Editing a nanobody against a glutaredoxin domain-containing protein

The target was a glutaredoxin domain-containing protein from Chloroflexota: MKVREKLVLYTHPNCDYSPMKKNELDNDGIDYDEIDLSLLPQYWVEIEKICKGGRITPILINLDGSPEIGYQGIGSDFS

The starting nanobody, numbered sequentially along its chain, was: QVQLQESGGGLVQAGGSLRLSCAASGRTDDLLTMGWFRQAPGKEREFVAAVDLYLRSSYNADSVKGRFTISRDNAKNTVSLQMNSLKPEDTAVYYCAASPSIFYSEESFEYWGQGTQVTVSS

All structures and binding outcomes here were computed, and none were measured.

1. I102L, when placed in the parent sequence, shifted predicted binding sharply for the worse. Ile102, in the nanobody's CDR3, had nestled against the target's Val8, Tyr43, Glu46 and Ile61, with its backbone hydrogen-bonded to Arg4. The mutant could not be placed reliably on the target. Leucine differs from isoleucine only in where it branches, so shape probably mattered here as well as hydrophobicity.

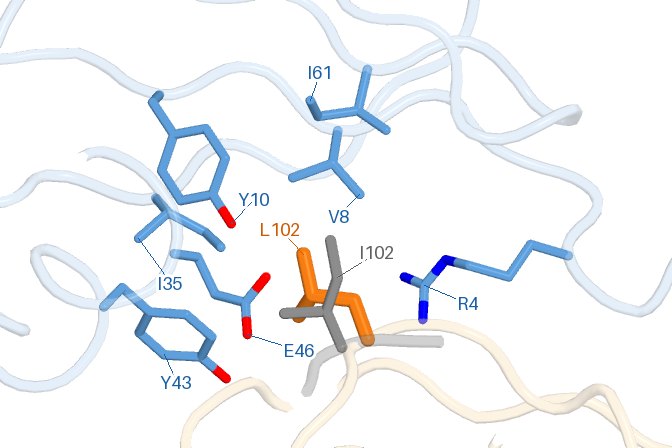
I102L near target Arg4, Val8, Tyr43 and Ile61, with the old side chain gray, the new one orange and target residues blue. The close-ups each come from a single predicted structure, whose polar contacts are dashed; the text counts only contacts that most of the models share.

2. Next came L32I with Y59N, and predicted binding worsened. Leu32 in CDR1 had rested on the target's helical Gln42, Tyr43 and Glu46, and Tyr59 in CDR2 on its Glu5. No dependable binding mode emerged, and either the reshaped aliphatic side chain or the lost ring could have been responsible.

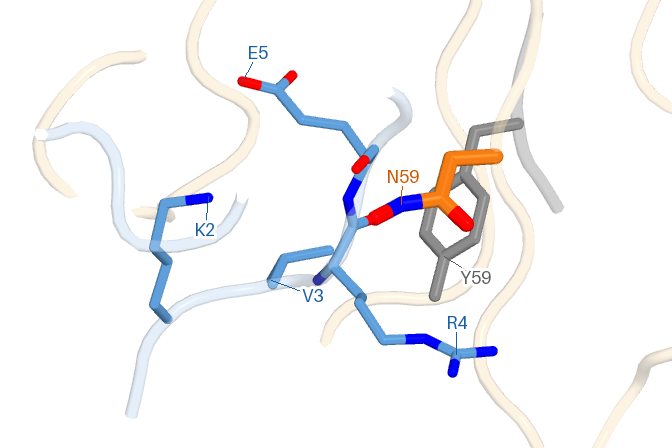
Y59N beside target Lys2, Val3, Arg4 and Glu5.

3. The verdict on L32A, Y54I and I102G together was a large loss of predicted affinity. Tyr54 in CDR2 had shared the target's Gln42 and Tyr43 with Leu32, while Ile102 also touched Tyr43. All three side chains shrank, plausibly stripping nonpolar cover from this helix, and the model no longer settled on a complex.

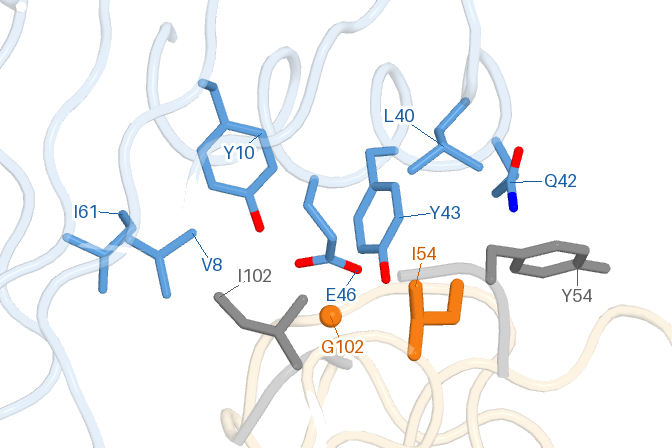
I102G and Y54I with target Val8, Gln42, Tyr43 and Ile61.

4. Y54I and F103Y, introduced into the parent sequence, moved predicted binding steeply downward. Phe103 in CDR3 had lain against the target's Val3, Arg4, Ile61 and Gly65. The pair added a polar hydroxyl there and removed the ring beside target Tyr43. The mutant's position was uncertain, and the two effects could not be separated.

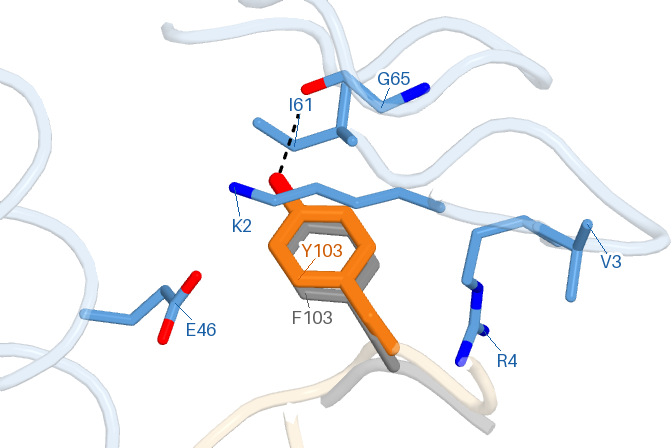
F103Y among target Val3, Arg4, Ile61 and Gly65.

5. For Y54E alone, the consequence was weaker predicted binding. The tyrosine's contacts with target Gln42 and Tyr43 gave way to an unresolved complex. A charged carboxylate was presumably a poor substitute for a broad ring lying against those side chains.

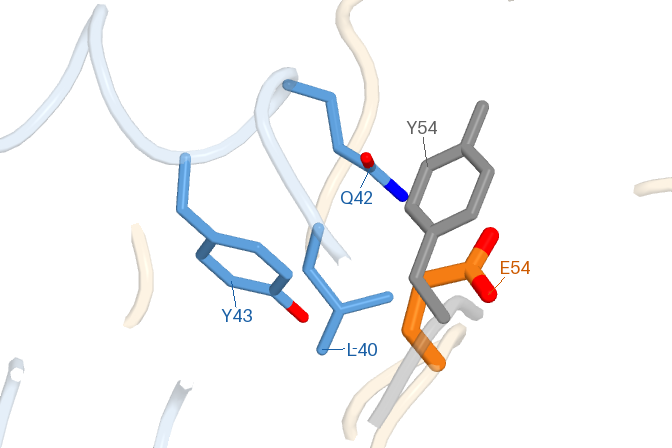
Y54E next to target Leu40, Gln42 and Tyr43.

6. S57T, I102L and S105K were, as a set, strongly affinity-reducing in the prediction. Ser57 in CDR2 had hydrogen-bonded to the target's Asp33, whereas Ser105 in CDR3 only grazed its Met1 and Val3. No trustworthy complex resulted. Because I102L had been so costly alone, this mutant said little about the two serines.

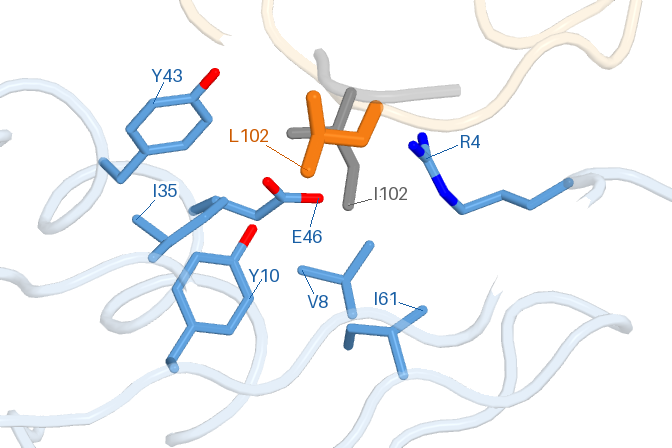
I102L surrounded by target Val8, Tyr10, Tyr43 and Ile61.

7. I102F, placed in the parent sequence, shifted modelled binding very unfavorably. The isoleucine's contacts with target Val8, Tyr43 and Ile61 had no credible replacement. Taken with the leucine result, this suggested a site fitted to a compact, beta-branched side chain, where added nonpolar bulk did not help.

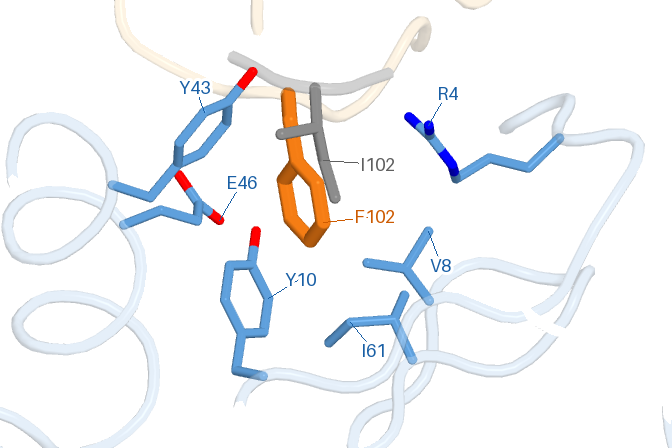
I102F facing target Val8, Tyr43, Glu46 and Ile61.

8. Here the edits were Y54N, F103L and Y104R, and predicted binding fell a long way. Tyr104 in CDR3 had formed a backbone-to-backbone hydrogen bond with target Val3 and leaned on Arg4. An arginine there might repel Arg4, but three aromatic rings went at once and the complex was poorly defined, so the cause remained open.

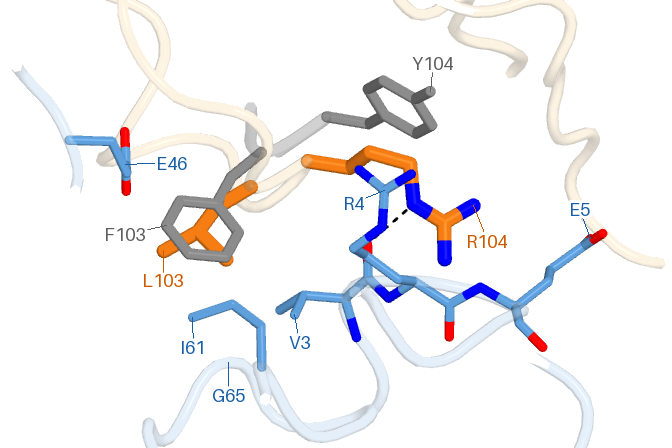
F103L and Y104R near target Val3, Arg4, Ile61 and Gly65.

9. The combination of T33S, R56E and F103I was affinity-enhancing in the prediction. Nanobody positions 33 and 56 made no persistent target contact before or after. Ile103 kept the target's Ile61 and Gly65 but let go of Val3 and Arg4. Elsewhere, the nanobody's Asp30 and Leu32 reached target Val45, and its Tyr59 reached Lys2. Leu32 left target Glu46, while Leu55 lost its contact with Asp33 and its backbone hydrogen bond to Tyr43. The smaller residue at 103 may have let the nanobody reseat, though this mutant did not isolate it. All three edits entered the parent sequence.

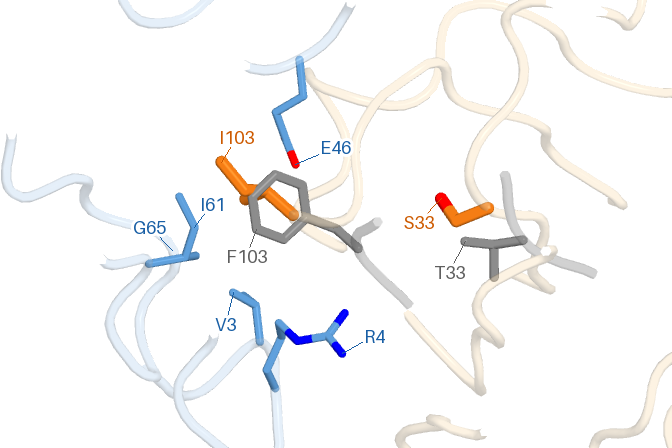
F103I and T33S with target Val3, Arg4, Ile61 and Gly65.

10. D30V and S101Y, added to the new parent sequence, pushed predicted binding far down. Asp30 in CDR1 had touched the target's Val45, and Ser101 in CDR3 had hydrogen-bonded to its Glu46. The mutant found no convincing placement. Tyrosine may have been too long to reproduce the serine's bond, although the valine could also have contributed.

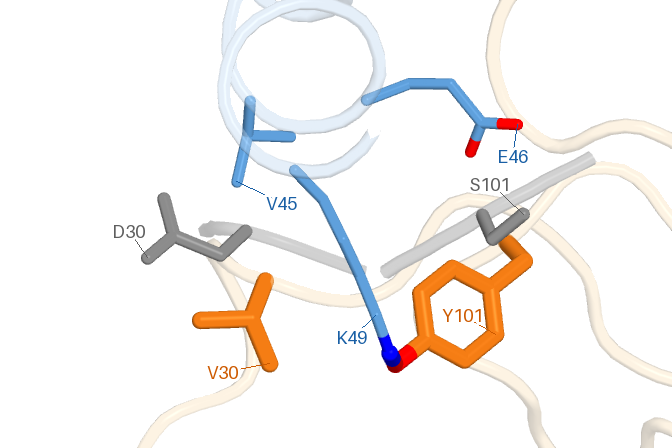
S101Y and D30V beside target Val45, Glu46 and Lys49.

11. With P100T, predicted binding improved. Pro100 in CDR3 had simply rested against Lys49 on the target's helix, whereas Thr100 hydrogen-bonded to it through both backbone and side chain. A small hydroxyl-bearing residue suits a lysine's ammonium group, which likely explained the gain. The edit was carried forward.

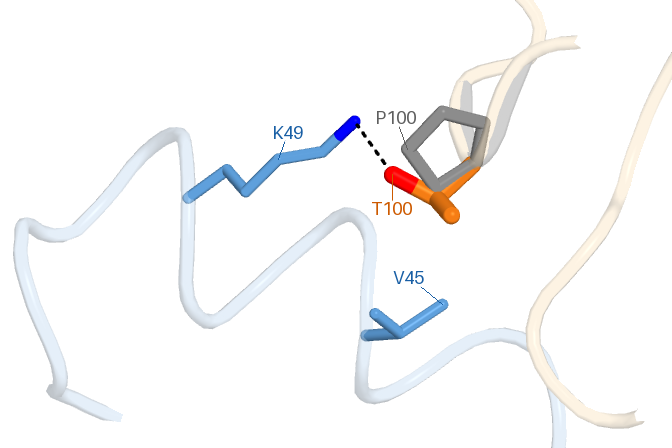
P100T next to target Val45 and Lys49.

12. L55I with E106R came out as affinity-enhancing in the model. Leu55 in CDR2 had touched the target's Ile35 and Tyr43, and Ile55 kept only Ile35. Position 106 in CDR3 had no lasting target contact with either charge, and the nanobody's Glu110 lost its salt bridge to target Lys49. These contacts did not explain the gain. Both edits joined the parent sequence.

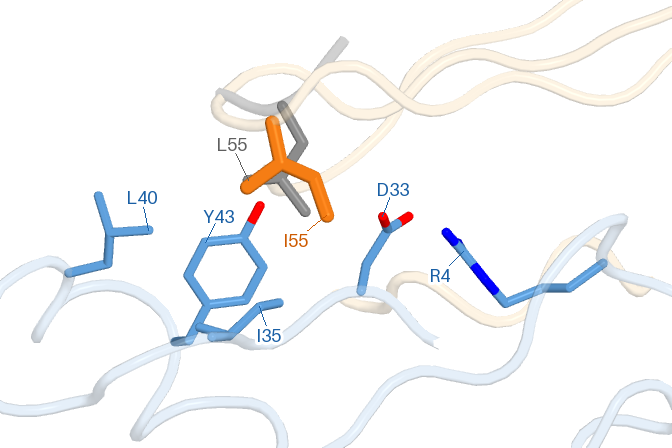
L55I near target Asp33, Ile35 and Tyr43.

13. S33T, I55L and I103A, placed in that parent sequence, shifted predicted binding heavily for the worse. Thr33 stayed clear of the target, and Leu55 regained target Tyr43. Ala103, however, lost the isoleucine's contact with Gly65, and the nanobody's Ser57 lost the hydrogen bond it had by then formed to target Arg4. Alanine may have been too short, but the two reversions shared the suspicion.

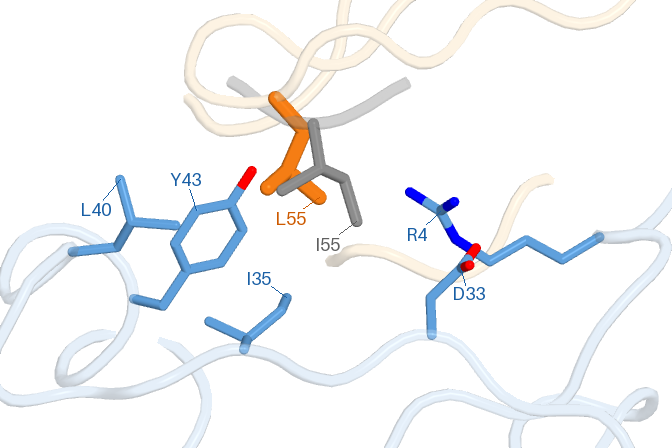
I55L with target Arg4, Ile35 and Tyr43.

14. Then came S57P, Y59L and S101G, for which predicted binding dropped greatly. Pro57 gave up the hydrogen bond to target Arg4, and Gly101 the one to Glu46, as expected without hydroxyls. Leu59 covered only Val3 and Arg4, where tyrosine had spanned the target's loop from Lys2 to Glu5. Ile102 also lost Tyr10 and its hold on Arg4. New contacts, from nanobody Phe47 to Val3 and from Ile102 to Glu46 and Ile61, apparently did not compensate.

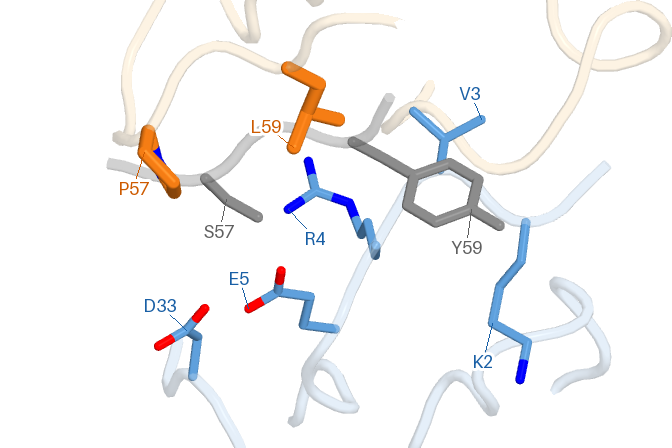
Y59L and S57P along target Lys2, Val3, Arg4 and Glu5.

15. L32F with Y104I was predicted to be strongly affinity-reducing. Leu32 had fitted against the target's Gln42, Tyr43 and Val45, and Tyr104 had lain on Val3 and Arg4, hydrogen-bonding to the latter. The resulting complex was too uncertain to read. Crowding at the helix and loss of the tyrosine's grip were both plausible causes.

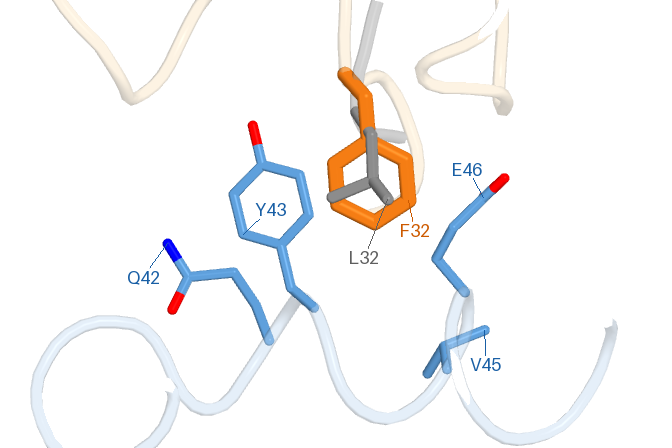
L32F against target Gln42, Tyr43, Val45 and Glu46.

16. I103F, restored alone to the parent sequence, shifted computed binding sharply downward. The ring touched target Ile61 as well as Gly65, nanobody Ile102 gained Ile61, and Ser57 bonded to Asp33. But the nanobody's Asp30 and Leu32 lost target Val45, and Ser101 lost its hydrogen bond to Glu46. This isolated isoleucine's advantage in this background, and suggested that local bulk disturbed the fit against the helix.

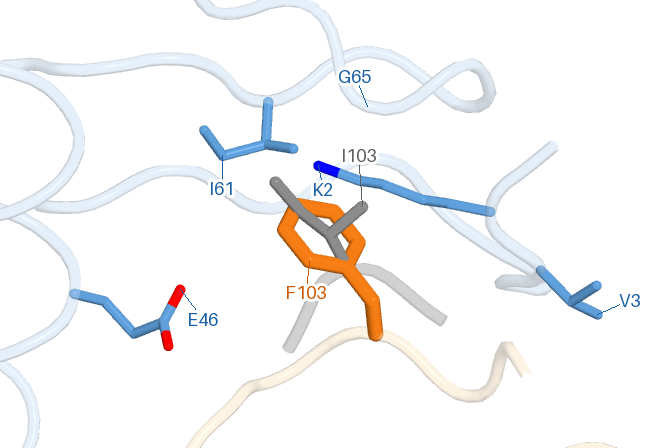
I103F near target Glu46, Ile61 and Gly65.

17. For L32F, Y59P and I103Y, the consequence was much weaker predicted binding. Phe32 added target Glu46 to its contacts, and Tyr103 touched Ile61 and hydrogen-bonded to the Gly65 backbone. Pro59, though, merely brushed Glu5. The nanobody's Asp30 left Val45, Tyr54 left Gln42, and Thr100 lost its backbone bond to Lys49. Its Asp52 also approached the target's like-charged Asp33. Local gains again seemed to accompany a poorer overall fit.

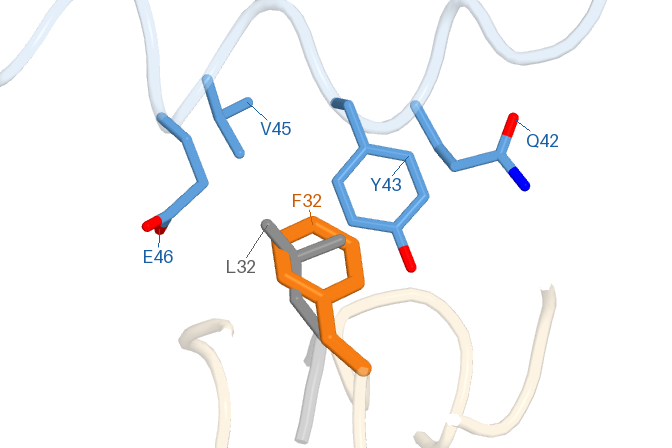
L32F beside target Gln42, Tyr43, Val45 and Glu46.

18. T100L with I102L was heavily affinity-reducing in the prediction. Leu100 traded the hydrogen bonds to target Lys49 for contact with Val45, which nanobody Asp30 lost. Leu102 kept the backbone bonds to Arg4 and Glu46 and still touched Val8 and Tyr43, but no longer lay against Arg4 or Tyr10. Both losses agreed with the earlier single edits, although their shares were unknown.

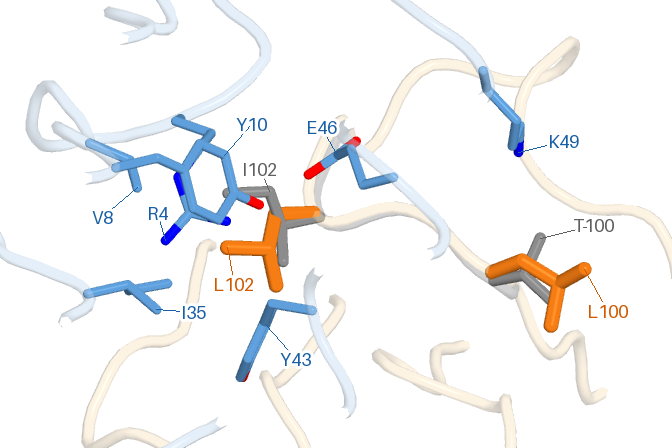
I102L and T100L with target Arg4, Tyr10, Tyr43 and Lys49.

The best design was mutant 12, carrying T33S, L55I, R56E, P100T, F103I and E106R. Its predicted binding was far better than the start's, and its interface was modelled with confidence. Its sequence was: QVQLQESGGGLVQAGGSLRLSCAASGRTDDLLSMGWFRQAPGKEREFVAAVDLYIESSYNADSVKGRFTISRDNAKNTVSLQMNSLKPEDTAVYYCAASTSIIYSRESFEYWGQGTQVTVSS

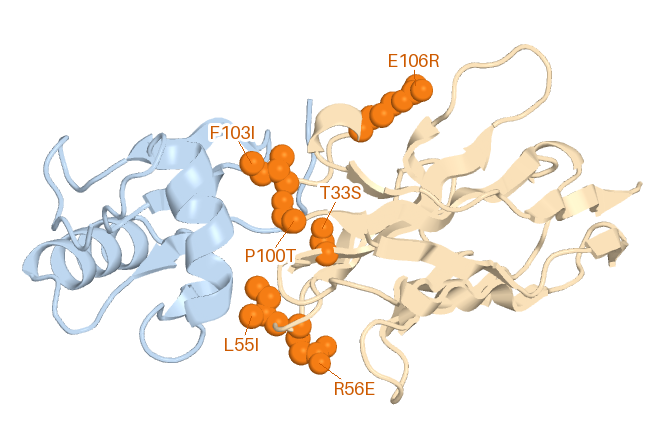
The whole final complex, with the target pale blue, the nanobody pale orange and side chains that differ from the start as orange spheres.

So what did this target want from a binder? The predictions favored isoleucine at nanobody position 102, against the target's Arg4, Val8, Tyr10 and Tyr43, and another isoleucine at 103, against Gly65. Along the target's helix they favored small hydroxyl side chains, Thr100 for Lys49 and Ser101 for Glu46, with Leu32 and Tyr54 covering Gln42 and Tyr43, and Asp30 and Leu32 touching Val45.

At the target's N-terminal loop, the favored design laid Tyr59 and Tyr104 across the surface and met Arg4 with a salt bridge from Asp52 and hydrogen bonds from Ser57, Tyr104 and the Ile102 backbone. Its Ile55 rested on target Ile35. Single edits supported the choices at 54, 100, 102 and 103; the rest depended on combined edits or on contacts alone.

The predictions argued against leucine or phenylalanine at 102, phenylalanine at 103 and glutamate at 54. Less directly, they argued against removing the interface tyrosines or small hydroxyls, and against enlarging a side chain for a local contact at the expense of the fit along the helix.